# Binding a bacterial CAP domain with a minibinder

An exposed phenylalanine sits on a loop of the target, a bacterial CAP domain-containing protein, and isoleucines of a 66-residue minibinder gather around it. All structures and outcomes here are computed from models of the complex, not measured.

Target sequence: MRNTILFLLLTFGLSGCELDHKDISKAETIDKNKLLDMVNELRESGCDCGGTYMPPAKKIEWDYQLERAAIAHSIDMSVQGYFSHTSLDGASYADRINGTDYSGNPAGENIAVGYGSEEAVFNGWRNSPGHCQNMMNSGHKDIAVGRSGSYWTMNFGRK

Starting binder: VIFNEEEKKVIREFLESLKKQEKGGVVHFQAKKGRIITREVQEEFLKLAKEKFNSDNIKLPIVIDP

Structure prediction before any mutation:
């Protein structure tokens, strides 16, 4: 009422941008060690990815900066109600990763919606040829996963 | 209209495949590269799946080609 202009400025500047992009409370806690172990078990053994054999690859490592990008994308998809590799502002996974302090180069992305657990989403990606190939790619050195609601993002990097 | 005609065709074919196989299990829908799937499209897809299987306990995971 008396401070309508101040209320409008505070609402616009504070609630619209920062909360949507930095509200980590929208991230689901995941068992990252379980996911990493499942991916590395696959990499150590080799895998047939939908008719394409992928030979054993070196273990991949979790990266905190990839994790920040993955969490942010999952939150954005969940909050804004879309499912896509391309963010609504036009950003690619490479743009999102390059927006962090990741020391390597963006290398790939897997996304999913509707899975309720780490094992379920891993098996979903494993049973999809292109997603399986991303997990098995020997050029990928770093990985992370982020979850918000039923939205999952897996980012890959190379150094 | 939430789905265009091509999308409706893909959805119908997927649902008929599940029904004919009588699996009842959860299988993911594989979307083509470059798609943007809004919440409205996701909800309509789930609605159609629940109607076809006469069940409110349907989960319909989706992935998009990398």
């Amino acid at each position: 009422m008396r401070n309508t202009i101040l209320f409008l400025l505070l609402t616009f500047g504070l609630s619209g941008c920062e909360l949507d992009h930095k509200d980590i409370s929208k991230a689901e806690t995941i068992d990252k060690n379980k996911l990493l172990d499942m991916v590395n078990e696959l990499r150590e053994s080799g895998c047939d990815c939908g008719g394409t054999y992928m030979p054993p690859a070196k273990k991949i490592e979790w990266d905190y900066q990839l994790e920040r990008a993955a969490i942010a994308h999952s939150i954005d998809m969940s909050v804004q109600g879309y499912f896509s590799h391309t963010s609504l502002d036009g950003a690619s996974y490479a743009d999102r990763i390059n927006g962090t302090d990741y020391s390597g180069n963006p290398a790939g992305e897997n996304i999913a919606v509707g899975y309720g657990s780490e094992e379920a989403v891993f098996n979903g990606w494993r049973n999809s040829p292109g997603h399986c190939q991303n997990m098995m790619n020997s050029g990928h050195k770093d990985i992370a996963v982020g979850r918000s609601g039923s939205y999952w993002t897996m980012n890959f990097g190379r150094k | 209209v939430i789905f265009n005609e091509e999308e409706k065709k893909v959805i119908r074919e997927f649902l008929e495949s599940l029904k004919k196989q009588e699996k009842g299990g959860v299988v993911h829908f594989q979307a083509k590269k470059g798609r943007i799937i809004t919440r409205e499209v996701q909800e309509e897809f789930l609605k159609l799946a629940k109607e076809k299987f006469n069940s409110d306990n349907i989960k319909l995971p989706i992935v998009i080609d990398p």

That phenylalanine is target F83. Binder loop residues 35 to 37 run alongside it, while the binder's second strand pairs with the backbone of target V113 and leads to a short tail near target H85 and H131. Every edit is to the binder, and each candidate is built on and compared with the running best.

## The tail and the cluster around target F83

P66D, at the tip of the tail, sends computed binding sharply down. Proline rests against target G130 and H131, whereas the aspartate candidate has no reliable placement on the target. Trading a rigid, nonpolar ring for a more flexible, charged residue probably spoils that fit.

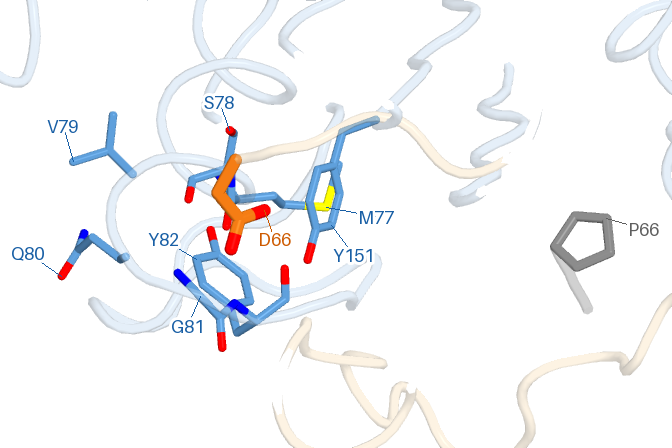
P66D overlaid on the earlier pose, with the old side chain gray, the new one orange, and target residues including S78, Y82 and Y151 blue. The close-ups each come from a single predicted structure, whose polar contacts are dashed; the description keeps to bonds found in a majority of the models.

I62A, in the second strand, ranks far worse. Isoleucine lies against target F83 and V113 and makes a backbone hydrogen bond with V113. With alanine the docking becomes uncertain, suggesting that a methyl group is too small to cover this hydrophobic patch.

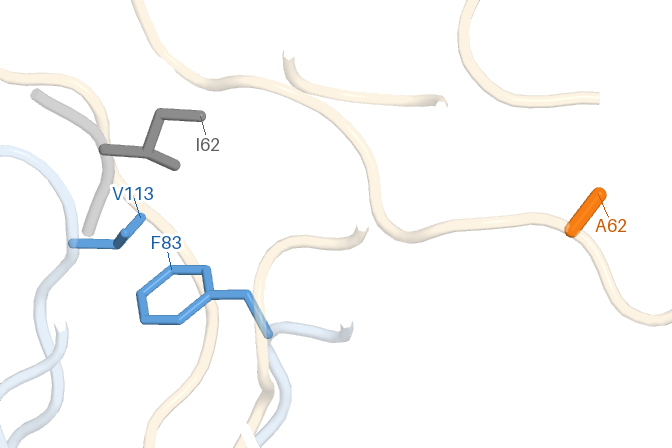
I62A overlaid on the earlier pose, with target F83 and V113.

The loop edit I37Q brings a large predicted loss. I37 holds target F83 through both packing and a backbone hydrogen bond, and no convincing complex emerges with glutamine. Since glutamine offers the same backbone groups, its polar side chain is the likely problem.

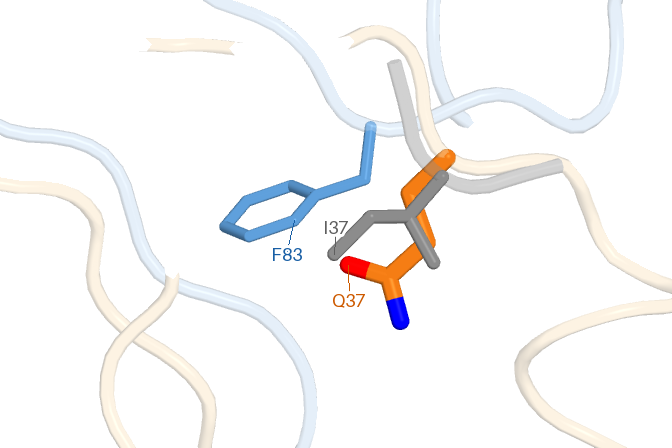
I37Q superimposed on the earlier pose beside target F83.

## The strands facing target Y115, and the outer loops

With P61R, in the second strand, predicted affinity increases greatly, and this candidate becomes the running best. Arginine contacts target G114 and Y115, as proline does. Nearby, binder V63 gains contact with Y115, while binder H28 loses its hydrogen bond to Y115 and its contact with target G124. Removing proline may let the strand settle better, and arginine's long side chain and flat, charged tip generally suit an aromatic neighbor.

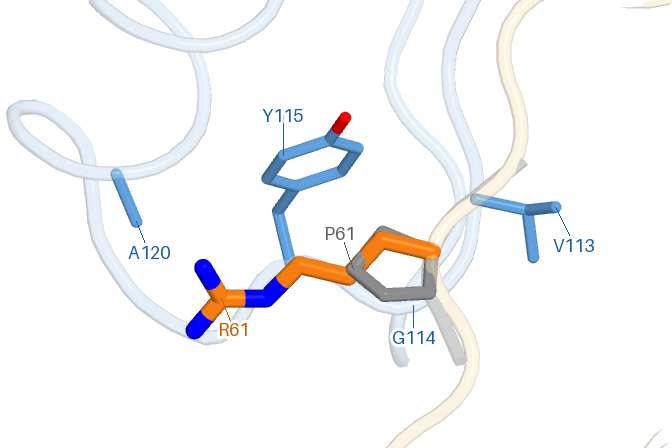
P61R with target V113, G114, Y115 and A120.

V63I, further along the strand, leaves computed binding about level, so valine stays. Both side chains nestle against target A112, Y115 and H131. There appears to be room for another carbon, but no reward for it.

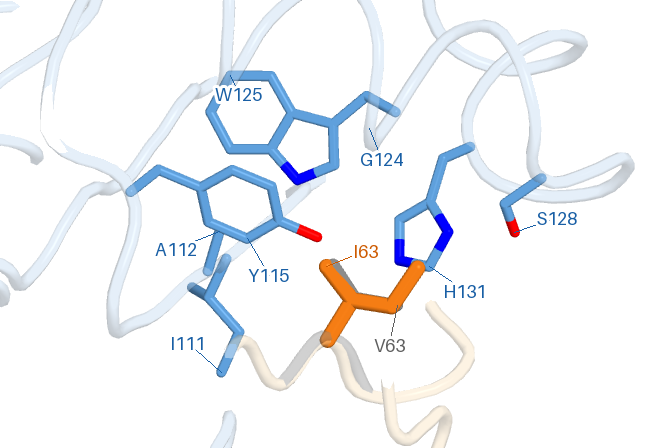
V63I among target residues including A112, Y115, W125 and H131.

N4T ranks about the same and is not kept. Neither asparagine nor threonine makes a lasting target contact from this loop near the binder's N-terminus.

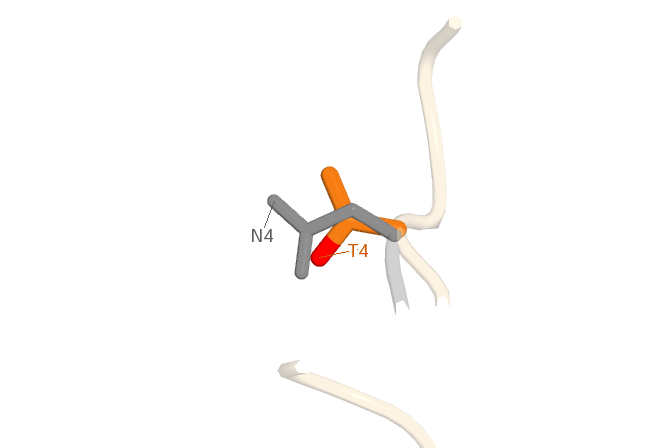
N4T, with no target residue near enough to show.

Predicted affinity holds steady with H28N, in the first strand, and histidine is retained. In the running best, H28 only grazes target Y115, as does asparagine, so there is probably little to lose.

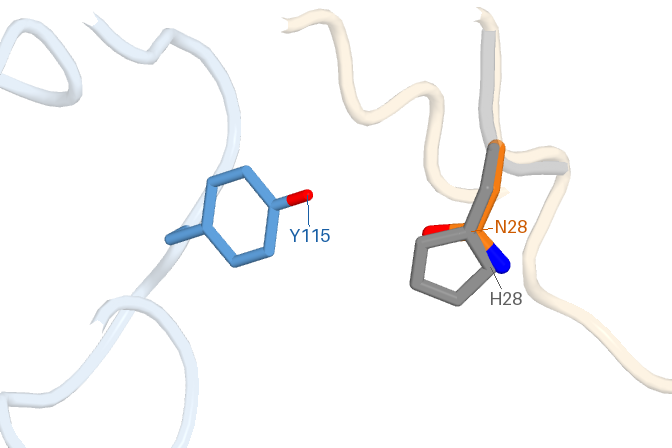
H28N beside target Y115.

N57D gives neither a predicted gain nor a loss and is set aside. This loop position has no consistent target contact before or after, so the new negative charge has no evident partner.

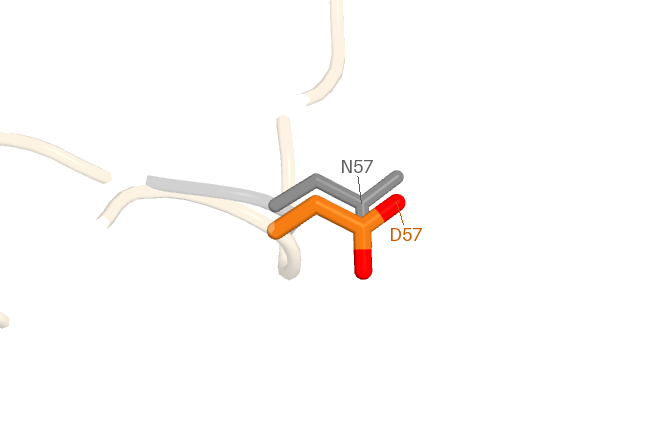
N57D, with no target residue within drawing range.

## The face toward target residues 82 to 88

I62T ranks far worse than the running best. Threonine preserves the contacts with target F83 and V113, including the backbone hydrogen bond. It is branched like isoleucine but shorter, and it brings a hydroxyl to a nonpolar patch. Touching the same neighbors is apparently not enough when the chemistry differs.

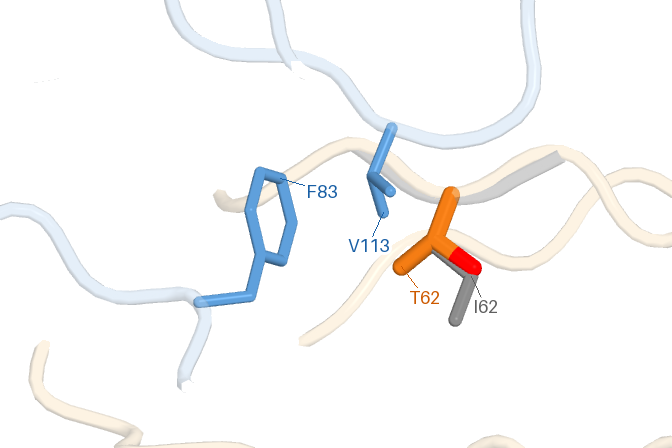
I62T with target F83 and V113.

Computed binding is essentially unchanged by the loop edit I36M, which is not carried forward. Isoleucine now touches only target S84, while the longer methionine also reaches Y82 and L88. The wider reach may be offset by the cost of ordering a flexible side chain.

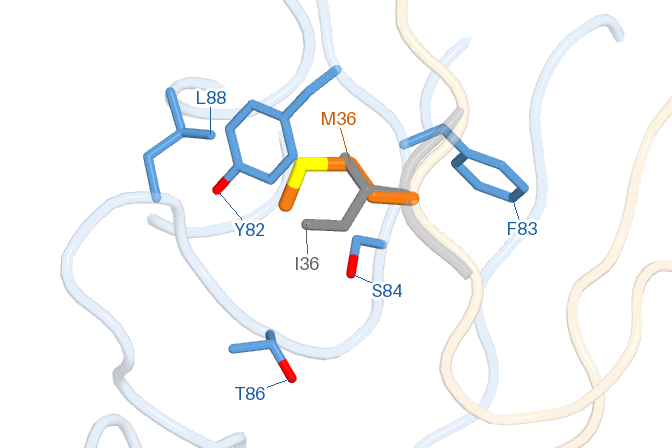
I36M with target Y82, F83, S84, T86 and L88.

## The rim of the interface

H28Y produces a large predicted gain and joins P61R in the running best. Tyrosine, like histidine, only brushes target Y115, and binder R61 loses its contact with target G114. A larger aromatic ring might suit this edge better than histidine or asparagine, but the contacts do not explain the gain.

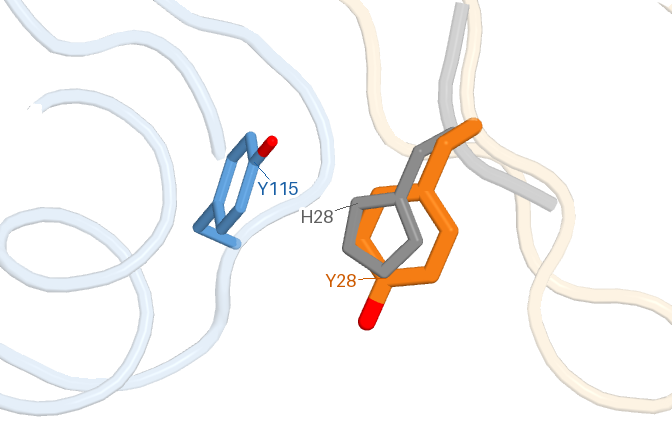
H28Y next to target Y115.

R35N makes no real difference to the ranking, and arginine remains. Either residue hydrogen-bonds to target S84 through the binder's loop backbone, which would explain why side-chain length and charge matter little here.

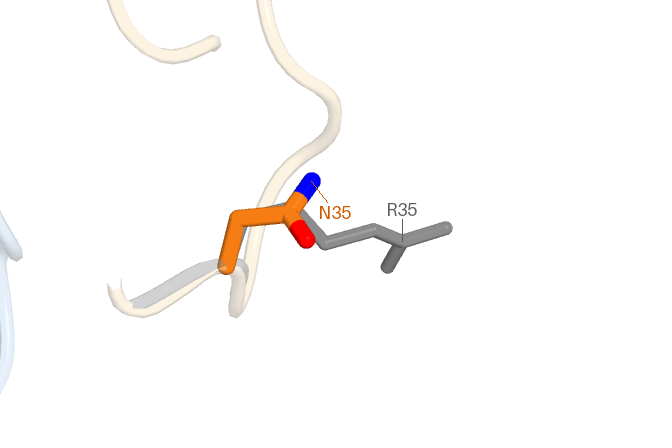
R35N, with no target residue close enough to appear.

## The second strand and the tail

I62M leaves predicted affinity about where it is, so isoleucine stays. Methionine keeps the packing against target F83 and V113 and the backbone bond, although binder V63 loses touch with target Y115. A large nonpolar side chain seems to serve here even without a branch.

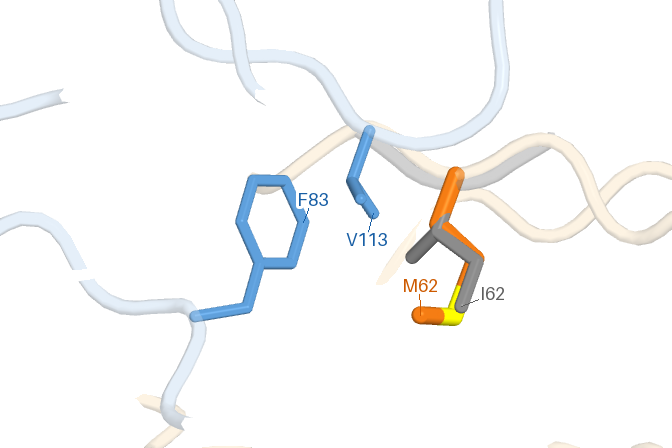
I62M alongside target F83 and V113.

With I62S, computed binding drops steeply. In place of isoleucine's hold on target F83 and V113, there is no dependable arrangement of the complex. Serine is both small and polar, so it fits the pattern of alanine, threonine and methionine: this position appears to need hydrophobic bulk.

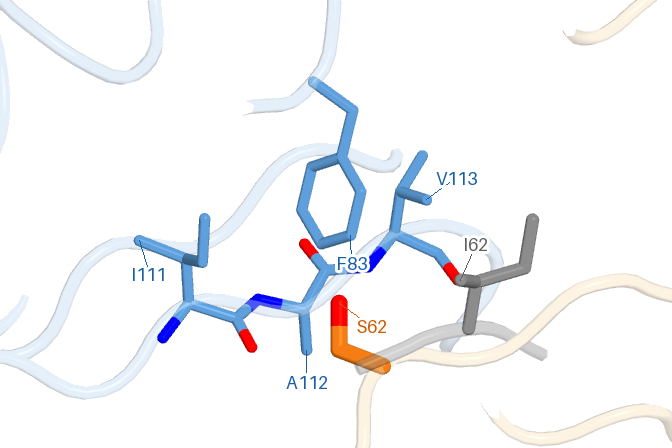
I62S overlaid on the earlier pose, with target F83, I111, A112 and V113.

L60M ranks level with the running best and is not adopted. Leucine and methionine both merely skim target V113 and G114, so this strand position probably adds little directly to the interface.

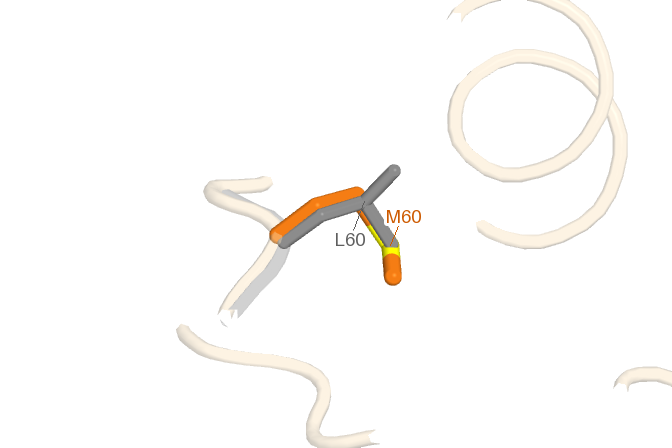
L60M, with no target residue near enough to draw.

Predicted affinity decreases sharply with the tail edit D65I. Aspartate hydrogen-bonds to target H85 through its own backbone, and the isoleucine candidate cannot be placed with confidence. A backbone bond alone does not explain a side-chain preference, though a branched, greasy residue may disturb the shape of the tail.

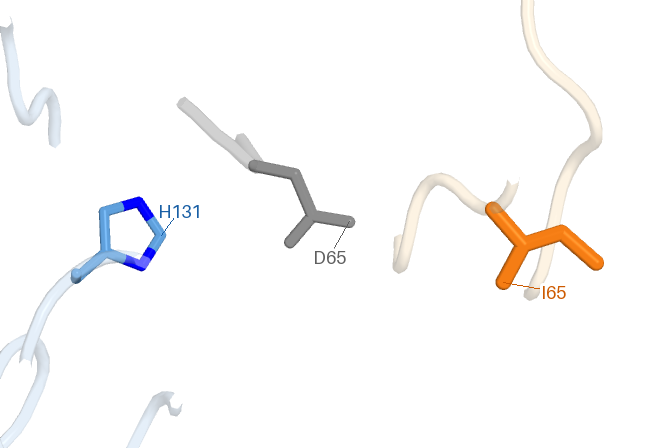
D65I superimposed on the earlier pose, with target H131.

## The strands near target Y115 and S128

R61P, which restores the starting proline, causes a large predicted loss. Arginine lies against target Y115, whereas the proline candidate finds no well-defined position. This candidate differs from the start only by H28Y, so the benefit of that tyrosine may depend on having arginine at 61.

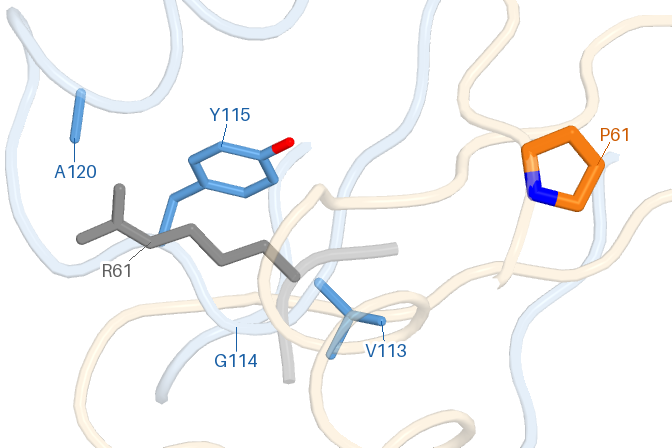
R61P overlaid on the earlier pose, with target V113, G114, Y115 and A120.

Q30F, in the first strand, ranks worse. Glutamine hydrogen-bonds to target S128, while phenylalanine can only lean against it. Nonpolar contact seems an incomplete substitute for that polar bond.

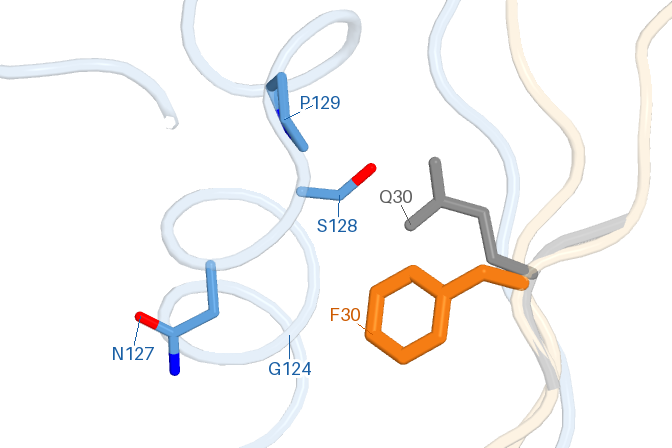
Q30F with target G124, N127, S128 and P129.

R61F takes computed binding far down. Phenylalanine keeps arginine's contact with target Y115 and adds G114, and binder I36 regains target Y82, so the contacts do not account for the loss. With both proline and phenylalanine ranking far below arginine, its advantage probably involves charge or flexible reach, beyond simply removing proline.

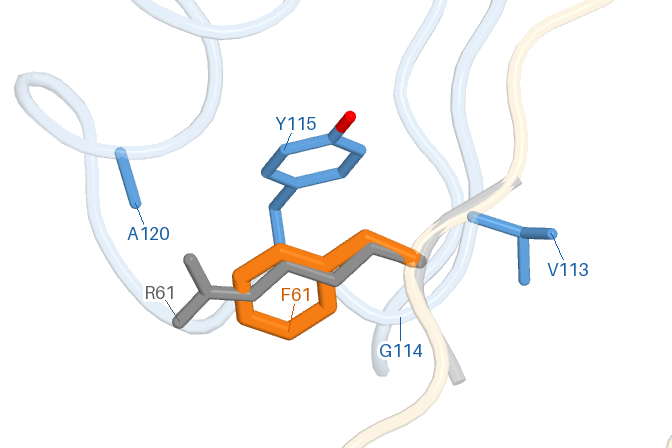
R61F with target V113, G114, Y115 and A120.

## The interface as a whole

The best design overall is P61R+H28Y. It ranks far better than the start, and its interface is predicted with confidence.

Final binder: VIFNEEEKKVIREFLESLKKQEKGGVVYFQAKKGRIITREVQEEFLKLAKEKFNSDNIKLRIVIDP

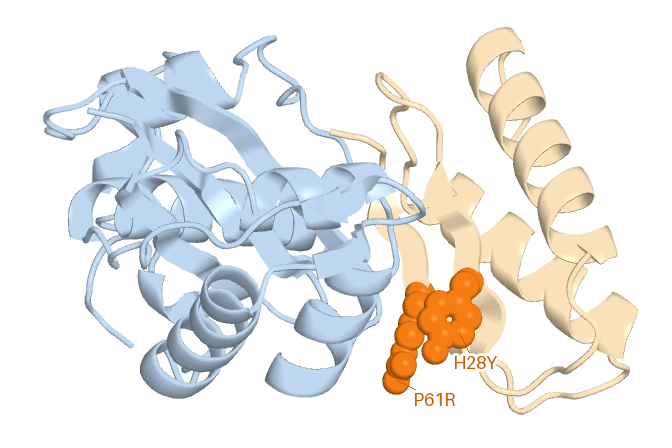
The final complex, with the target pale blue, the binder pale orange, and binder Y28 and R61 as orange spheres.

The predictions favor a hydrophobic cluster around target F83, made by binder I37, I62 and I64. Position 62 takes isoleucine or methionine, and position 37 prefers isoleucine to glutamine. Beside the cluster, valine or isoleucine at 63 covers target A112, Y115 and H131. Hydrogen bonds from the binder's backbone to target F83, S84, H85, V113 and H131 frame this packing. Binder R39 also bonds to target S78 and G81, and binder Q42 to target Y151, though these positions, like 64, are untested.

Near target Y115, the models favor arginine at binder position 61 together with tyrosine at 28. They also favor a hydrogen-bonding glutamine at 30 and a tail that keeps D65 and P66. Binder positions 4, 35, 36, 57 and 60 tolerate the edits tried, without predicted gain. For predicted affinity, the things to avoid are small or polar residues at 62, glutamine at 37, proline or phenylalanine at 61, phenylalanine at 30, isoleucine at 65 and aspartate at 66.